# Editing a minibinder against a GCN5-related acetyltransferase

The target was a GCN5-related N-acetyltransferase from Cyanophyceae, the cyanobacteria. Its binding site spanned several beta strands and their neighbouring helices and loops, mixing hydrophobic patches with polar and charged side chains.

Target sequence: MQRHFAQLNNGTGLWAIALKDSREIVGTIILIQLRDEKENLTQDYEIGWHLKKSAWGKGYATEAAKAILDYGFNTLKLPVIYAIARSENVRSLRVIQRLGMIPIGRTNRYYKMELEMFKLEAPKEQTHE

Starting minibinder, 63 residues: MLLRPSDFTNKELKDYADDLIESIKTDPEERFQSKTIFRALMRVMRKNGIPDEEIEAFLKEVQ

The two are predicted to dock like this:
Amino acid sequence: MQRHFAQLNNGTGLWAIALKDSREIVGTIILIQLRDEKENLTQDYEIGWHLKKSAWGKGYATEAAKAILDYGFNTLKLPVIYAIARSENVRSLRVIQRLGMIPIGRTNRYYKMELEMFKLEAPKEQTHE
Amino acid sequence: MLLRPSDFTNKELKDYADDLIESIKTDPEERFQSKTIFRALMRVMRKNGIPDEEIEAFLKEVQ
């Protein structure tokens, strides 16, 4: 077990996105368990992010999300990771698209509102060929 | 560069909570995601030992 990753498995999967030079925090990224309509934790994980407006348009959310997806698939061994967004949040939808996440429809099972839902399945294990 | 909550001071966590509150209040398009992040941040702050009364004060700001 990797000791520095144990905290992330307990529902505290939050990171800051920081600039390398200044360590200025420009955003946040999460990988957390979804809660159903009764607020019970499910086994399904959601990736999400927020950037300060000054950091928009620089690729930071995509870069951070790729790193967290890799961690979720390869370290946490998650079979699938979800993203959920309002249809009006065009910036988030563009990042979701760049990540290659697949739309799976609208849902009202999470957050008690109708939202667009997306998934990315873990890459299949490579066989030696 | 991704930083974990354990890499932050409680002041830094609180400062970011204030940024999220501002986003929730002023940006309808980001409000849902800002609230989602805000809730996760409150759980982290609580685990880091920030007192419940301070957590409740932050929560009241977005109600």

The binder began with a short strand that paired with the backbone of target A16 and A18. A loop led into the first helix, beside target I25, H50 and K52, and the second helix reached target L14, I30 and Y111.

Each candidate was made from the working design, meaning the best design up to that point. All structures and effects on binding described here came from computer prediction, not from laboratory measurement.

## 1. Candidate F8V

Binder F8, in the loop after the strand, rested against target A16 and I25. With F8V introduced, binding was predicted to improve, and the edit entered the working design.

Valine kept only the contact with target I25, while binder L3 and E12 gained packing and a salt bridge, respectively, with target R23. Removing the bulky ring may have let this region settle more comfortably.

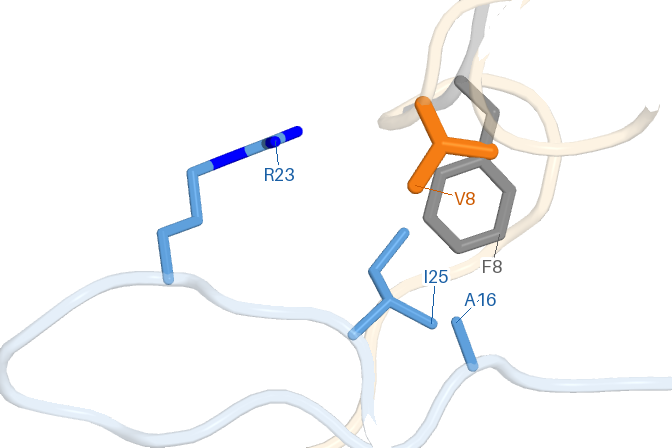
F8V with target A16, R23 and I25, showing the old side chain in gray, the new one in orange and target residues in blue. Throughout, dashed lines are the polar contacts of just the one model drawn; a bond that most other predictions lack is treated as absent in the text.

## 2. Candidate V44I

In the binder's second helix, V44 lay against target L14. V44I yielded a binder expected to grip less firmly, so valine stayed.

Although larger, isoleucine only grazed target L14. Beta-branched side chains have few comfortable orientations in a helix, and the extra carbon perhaps could not point anywhere useful.

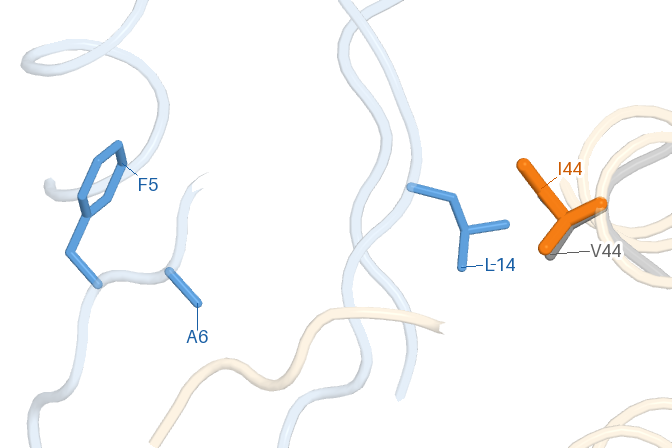
V44I beside target F5, A6 and L14.

## 3. Candidate L20P

Binder L20 met target H50 from the first helix. The L20P complex was predicted to hold together far less tightly, and the edit was dropped.

No reliable bound arrangement emerged, so there were no new contacts to read. Proline lacks the amide hydrogen that helical hydrogen bonding requires, and it probably disrupted the helix.

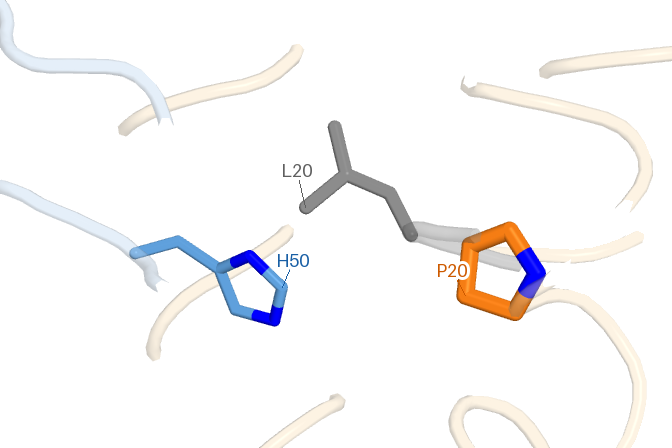
L20P near target H50, with the variant laid onto the working design's pose.

## 4. Candidate L3V+Q33L

Binder L3, in the strand, paired with the backbone of target A16 and touched target A18 and R23. Binder Q33, in the second helix, hydrogen-bonded to target N89, S92 and the W49 backbone. Modelling L3V+Q33L suggested much poorer binding, and neither edit was kept.

Valine preserved the strand pairing but moved its packing to target A16. Leucine touched target G48 and could not replace glutamine's hydrogen bonds. Either change could have been costly.

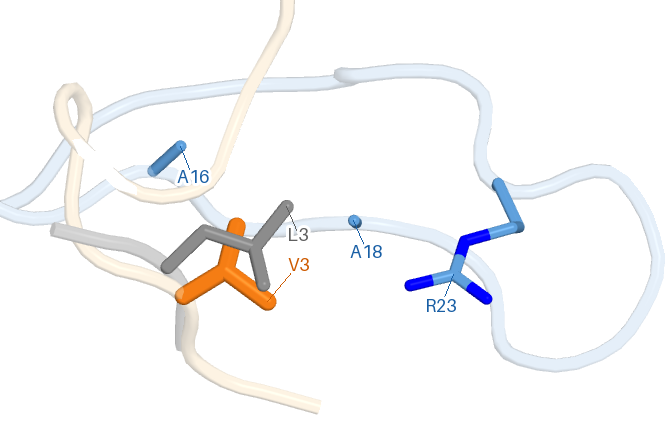
L3V with target A16, A18 and R23.

## 5. Candidate A40G+V44A

On the binder's second helix, A40 skimmed target L14 and I30, and V44 sat against that same leucine. Predicted affinity after A40G+V44A stood below that of the working design, which was retained.

Glycine hardly reached target L14, the new alanine had no lasting contact, and binder L41 also lost its packing there. Thinner hydrophobic cover was a plausible cause, although glycine may also have loosened the helix.

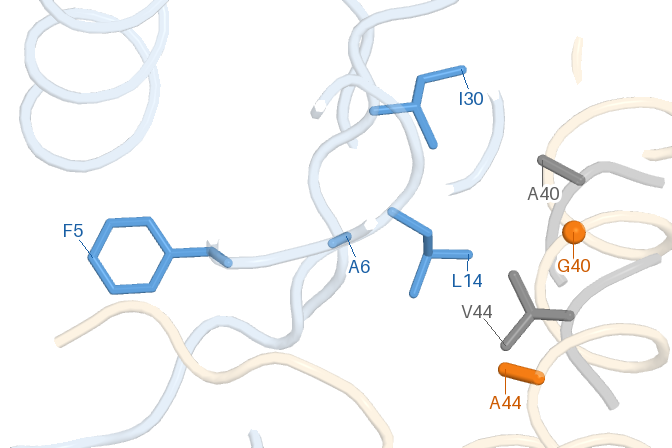
A40G+V44A near target F5, A6, L14 and I30.

## 6. Candidate I37F

Binder I37, in the second helix, nestled among target T28, I30 and W49. When I37F was introduced, computed binding weakened, so isoleucine remained.

The ring kept those partners and added target G48 and H50, but binder Y16 lost its packing against target H50 and K52. Phenylalanine may have crowded the first helix, gaining contacts at a neighbour's expense.

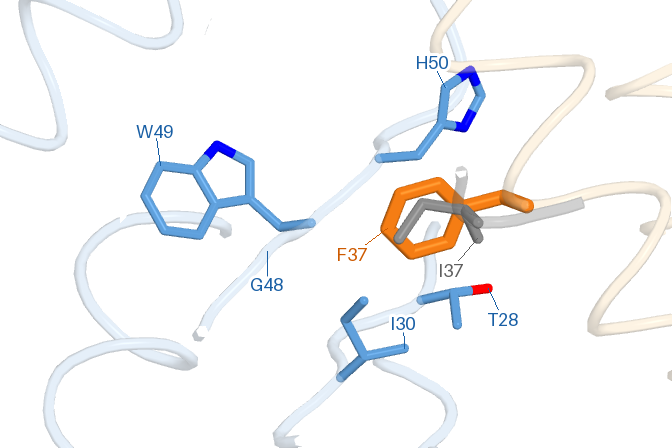
I37F among target T28, I30, G48, W49 and H50.

## 7. Candidate T36D

Binder T36, also in the second helix, leaned on target Y111. T36D gave a binder predicted to grip far less firmly, and it was discarded.

Aspartate still touched target Y111 and even hydrogen-bonded to it, but binder E30 and Q33 lost contacts with target W56 and W49, respectively. Stripping water from a charge beside a largely hydrophobic surface probably cost more than the hydrogen bond repaid.

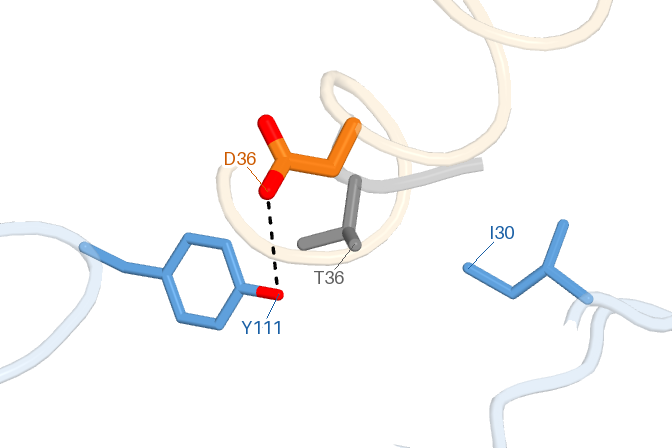
T36D beside target I30 and Y111.

## 8. Candidate K47Q

Binder K47, late in the second helix, had no persistent target partner in the working design. The K47Q complex was modelled as about equally tight, and lysine stayed.

Glutamine found no partner either, which suggested that this side chain contributed little directly.

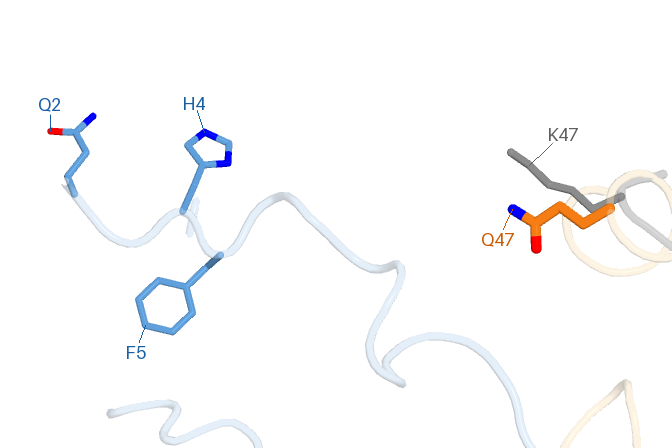
K47Q with target Q2, H4 and F5.

## 9. Candidate P28M+A40W+R43F

Along the binder's second helix, P28 brushed target R86, A40 lightly touched target L14 and I30, and R43 sat near the similarly charged target R35. The prediction for P28M+A40W+R43F pointed to much poorer binding, and the set was rejected.

The binder shifted on the target. Tryptophan lay against target L14, W15, A16 and T28, the other new side chains made no stable contact, and binder Y16 lost its hydrogen bonding to target H50. The displacement likely hurt, but no single edit could be blamed.

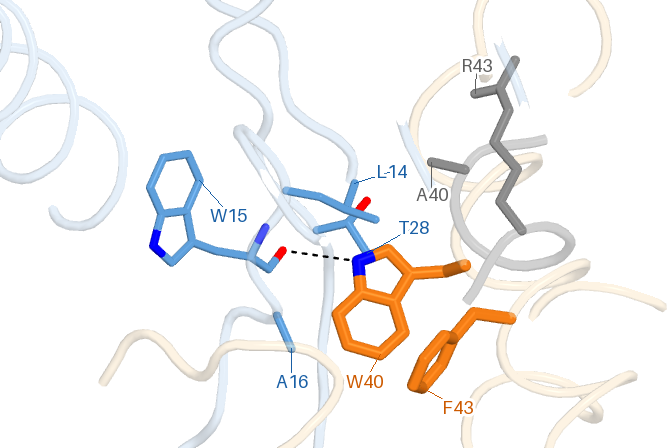
A40W+R43F with target L14, W15, A16 and T28, with the old binder laid onto the new pose.

## 10. Candidate A40W

Here binder A40, at the fringe of target L14 and I30, was changed alone. Computed affinity after A40W stood roughly level with that of the working design, so alanine was retained.

Tryptophan now met target I30 and I32, a gain possibly offset by losses such as the salt bridge from binder D19 to target K52. The previous candidate's decline therefore seemed to require P28M, R43F or their interplay with tryptophan.

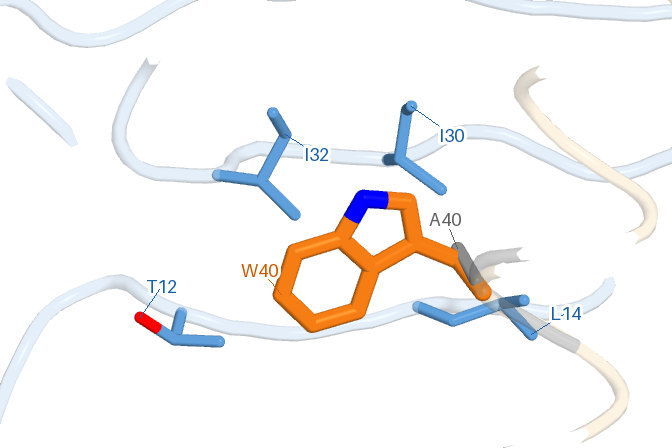
A40W near target T12, L14, I30 and I32.

## 11. Candidate D7Q

Binder D7, in the loop, hydrogen-bonded through its backbone to target R23. Introducing D7Q was predicted to improve binding, and it joined F8V in the working design.

Glutamine had no consistent target contact, and some packing elsewhere disappeared. The contacts did not explain this gain.

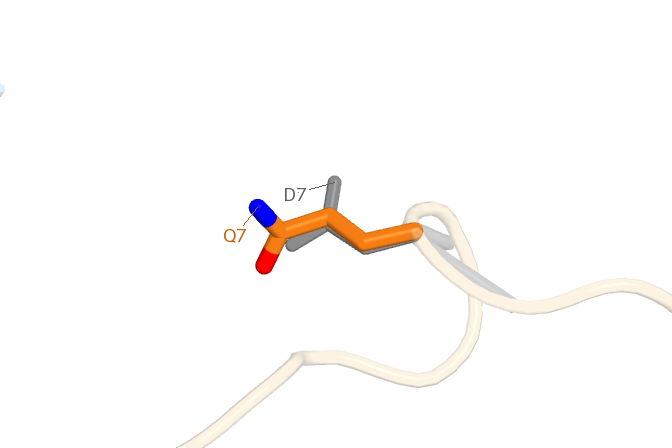
D7Q, with no target residue close enough to be drawn.

## 12. Candidate Q33M+T36V+K47R

In the working design's second helix, Q33 now hydrogen-bonded to the backbone of target I84, T36 only grazed target I30 and Y111, and binder K47 remained unengaged. Q33M+T36V+K47R yielded a binder expected to grip more firmly, and all three edits were carried forward.

Methionine settled against target G48 and valine against target Y111, while binder E30 gained a hydrogen bond to target N89. Arginine found no regular partner. Better hydrophobic fit at positions 33 and 36 was a reasonable inference, though none of the edits was tested alone.

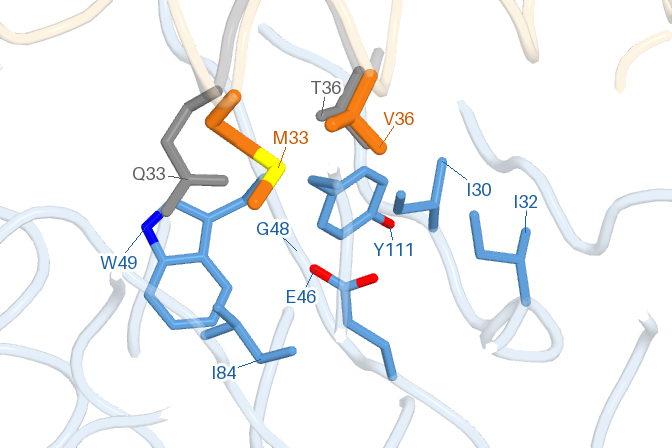
Q33M+T36V with target I30, I32, E46, G48, W49, I84 and Y111.

## 13. Candidate R43K

Binder R43, in the second helix, now made only glancing contact with target T12. The R43K complex was predicted to be about as tight as that of the working design, and the edit was not adopted.

Lysine lay near the positive target R35. Because the swap preserved charge, it presumably did little to alter any repulsion.

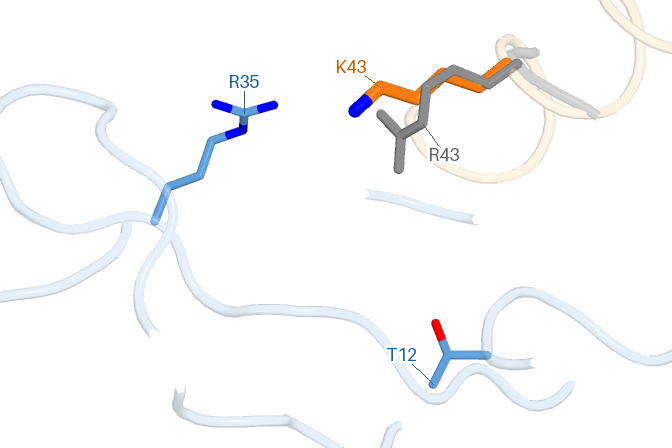
R43K beside target T12 and R35.

## 14. Candidate R4P

Binder R4, just past the strand, lightly touched target W15 and Y71. Modelling R4P suggested essentially unchanged binding, so arginine stayed.

Proline rested on target W15. This loop apparently accommodated a restricted backbone much more easily than the helix had at position 20.

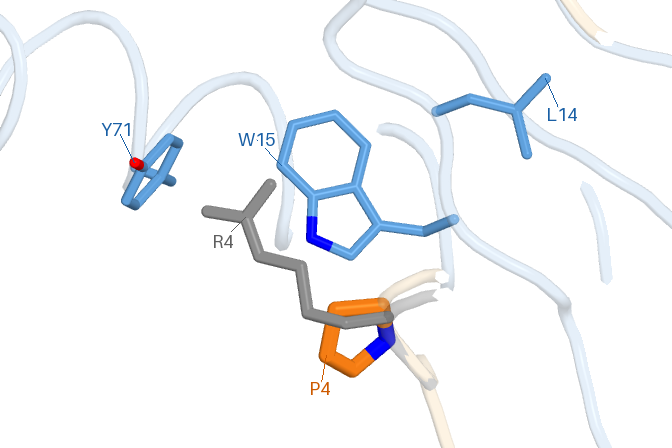
R4P with target L14, W15 and Y71.

## 15. Candidate E30D+M33H

In the second helix, binder E30 touched target W56, hydrogen-bonded to target N89 and formed a salt bridge with target R91. Binder M33 covered target G48. Predicted affinity after E30D+M33H stood far below that of the working design, and both edits were dropped.

Aspartate kept only the bond to target N89. Histidine left target G48 for target A85, N89 and the I84 backbone. The acid's shorter reach, the polar ring replacing methionine, or both may have been responsible.

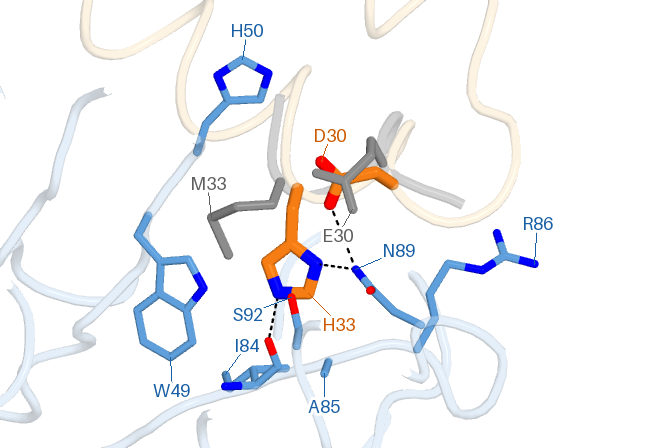
E30D+M33H among target W49, H50, I84, A85, R86, N89 and S92.

## 16. Candidate L2Y

From the strand, binder L2 reached into a hydrophobic cluster of target W15, I17, A64 and I68. With L2Y in place, binding was expected to weaken, and leucine was kept.

Tyrosine merely brushed target A16 and A18, and binder M1 lost its backbone pairing with target A18. The larger, polar-tipped ring probably could not fit the cluster and disturbed the end of the strand.

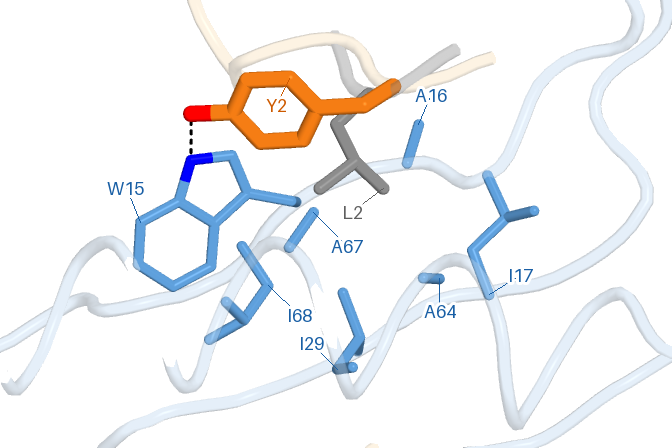
L2Y near target W15, A16, I17, I29, A64, A67 and I68.

## 17. Candidate V8L+Y16E

Binder V8, in the loop, now only skimmed target A16, R23 and I25. Binder Y16, in the first helix, spread across target I25, G27, T28, H50 and K52, hydrogen-bonding to the histidine. V8L+Y16E produced a binder predicted to grip more firmly, and it became the working design.

Leucine restored packing against target A16, while glutamate touched target I25 and hydrogen-bonded to target T28. Leucine may have offered reach without aromatic bulk, and an acid may have suited the vicinity of target K52. Their separate contributions remained unknown.

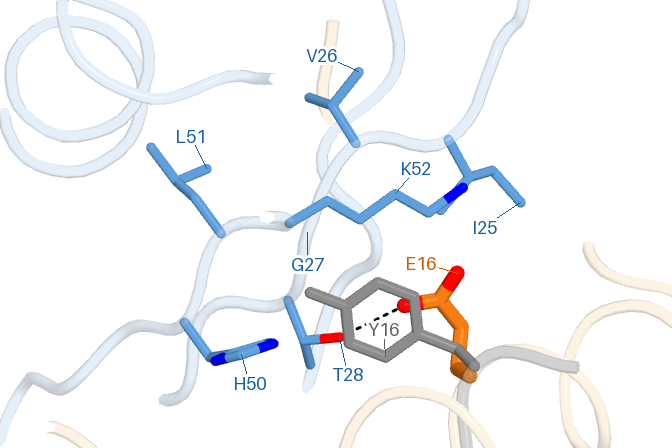
Y16E with target I25, V26, G27, T28, H50, L51 and K52.

## 18. Candidate L20F

Binder L20 still lay against target H50 from the first helix. The L20F complex was computed to be less tight, so leucine remained.

Phenylalanine touched target T28 as well as H50, and binder E30 also engaged that histidine. These added contacts did not explain the decline, although the rigid ring may have fitted with some strain.

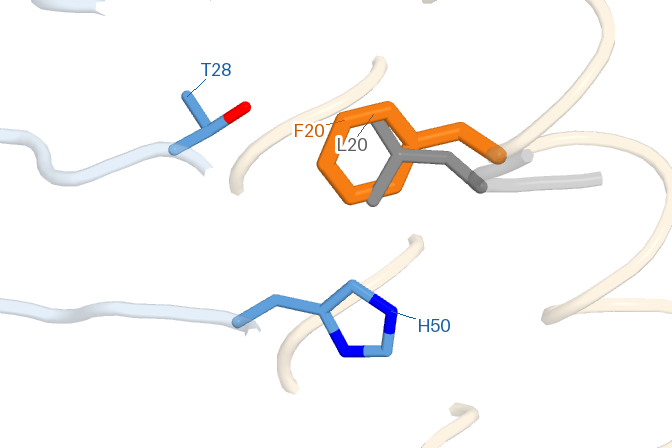
L20F beside target T28 and H50.

## 19. Candidate L3W+V36I+R46F

In the strand, binder L3 paired with target A16 and touched target A18 and R23. In the second helix, binder V36 met target Y111, and binder R46 had no lasting partner. The prediction for L3W+V36I+R46F suggested poorer binding, and none was kept.

Tryptophan and isoleucine retained their predecessors' partners, and phenylalanine found none. Binder M1 lost its packing against target K20 and R23, perhaps crowded by tryptophan, but the other edits could also have contributed.

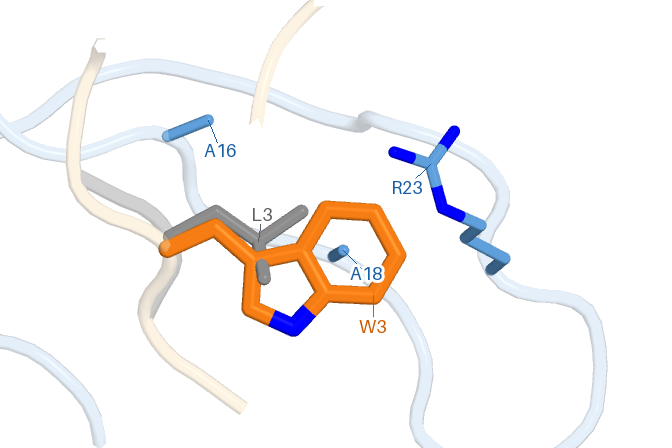
L3W with target A16, A18 and R23.

## The final design and what the target favored

The best design was candidate 17, predicted to bind far better than the start, with a confidently modelled interface. It carried D7Q+F8L+Y16E+Q33M+T36V+K47R, position 8 having passed through valine.

Final sequence: MLLRPSQLTNKELKDEADDLIESIKTDPEERFMSKVIFRALMRVMRRNGIPDEEIEAFLKEVQ

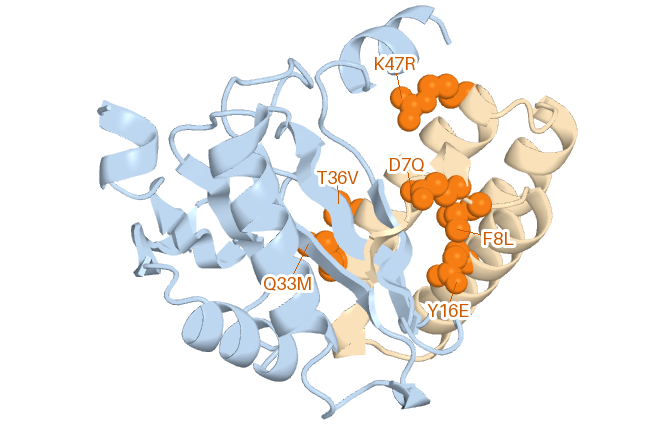
The whole final complex, with the target in pale blue, the binder in pale orange and side chains that differ from the start as orange spheres.

The predictions favored a binder strand paired with target A16 and A18, with leucines at positions 2 and 3, the former reaching target W15, I17 and I68. In the loop they favored an aliphatic residue at 8 and, for unclear reasons, glutamine at 7. The first helix did best with leucine at 20 against target H50 and, in company with binder L8, glutamate at 16 beside target T28.

On the second helix, the favored arrangement was largely hydrophobic: methionine at 33 over target G48, valine at 36 against target Y111, isoleucine at 37 beside target I30 and W49, and valine at 44 near target L14. Glutamate at 30 supplied a polar link to target N89. Binder F32 and L41 also carried packing but were never varied, whereas positions 4, 40, 43 and 47 each tolerated a single edit.

The predictions argued against proline within the first helix, a negative charge at 36, and shrinking 40 and 44 together. They also disfavored aromatic rings at 2, 20 and 37, where moderately sized aliphatic side chains fared better even when a ring touched more of the target.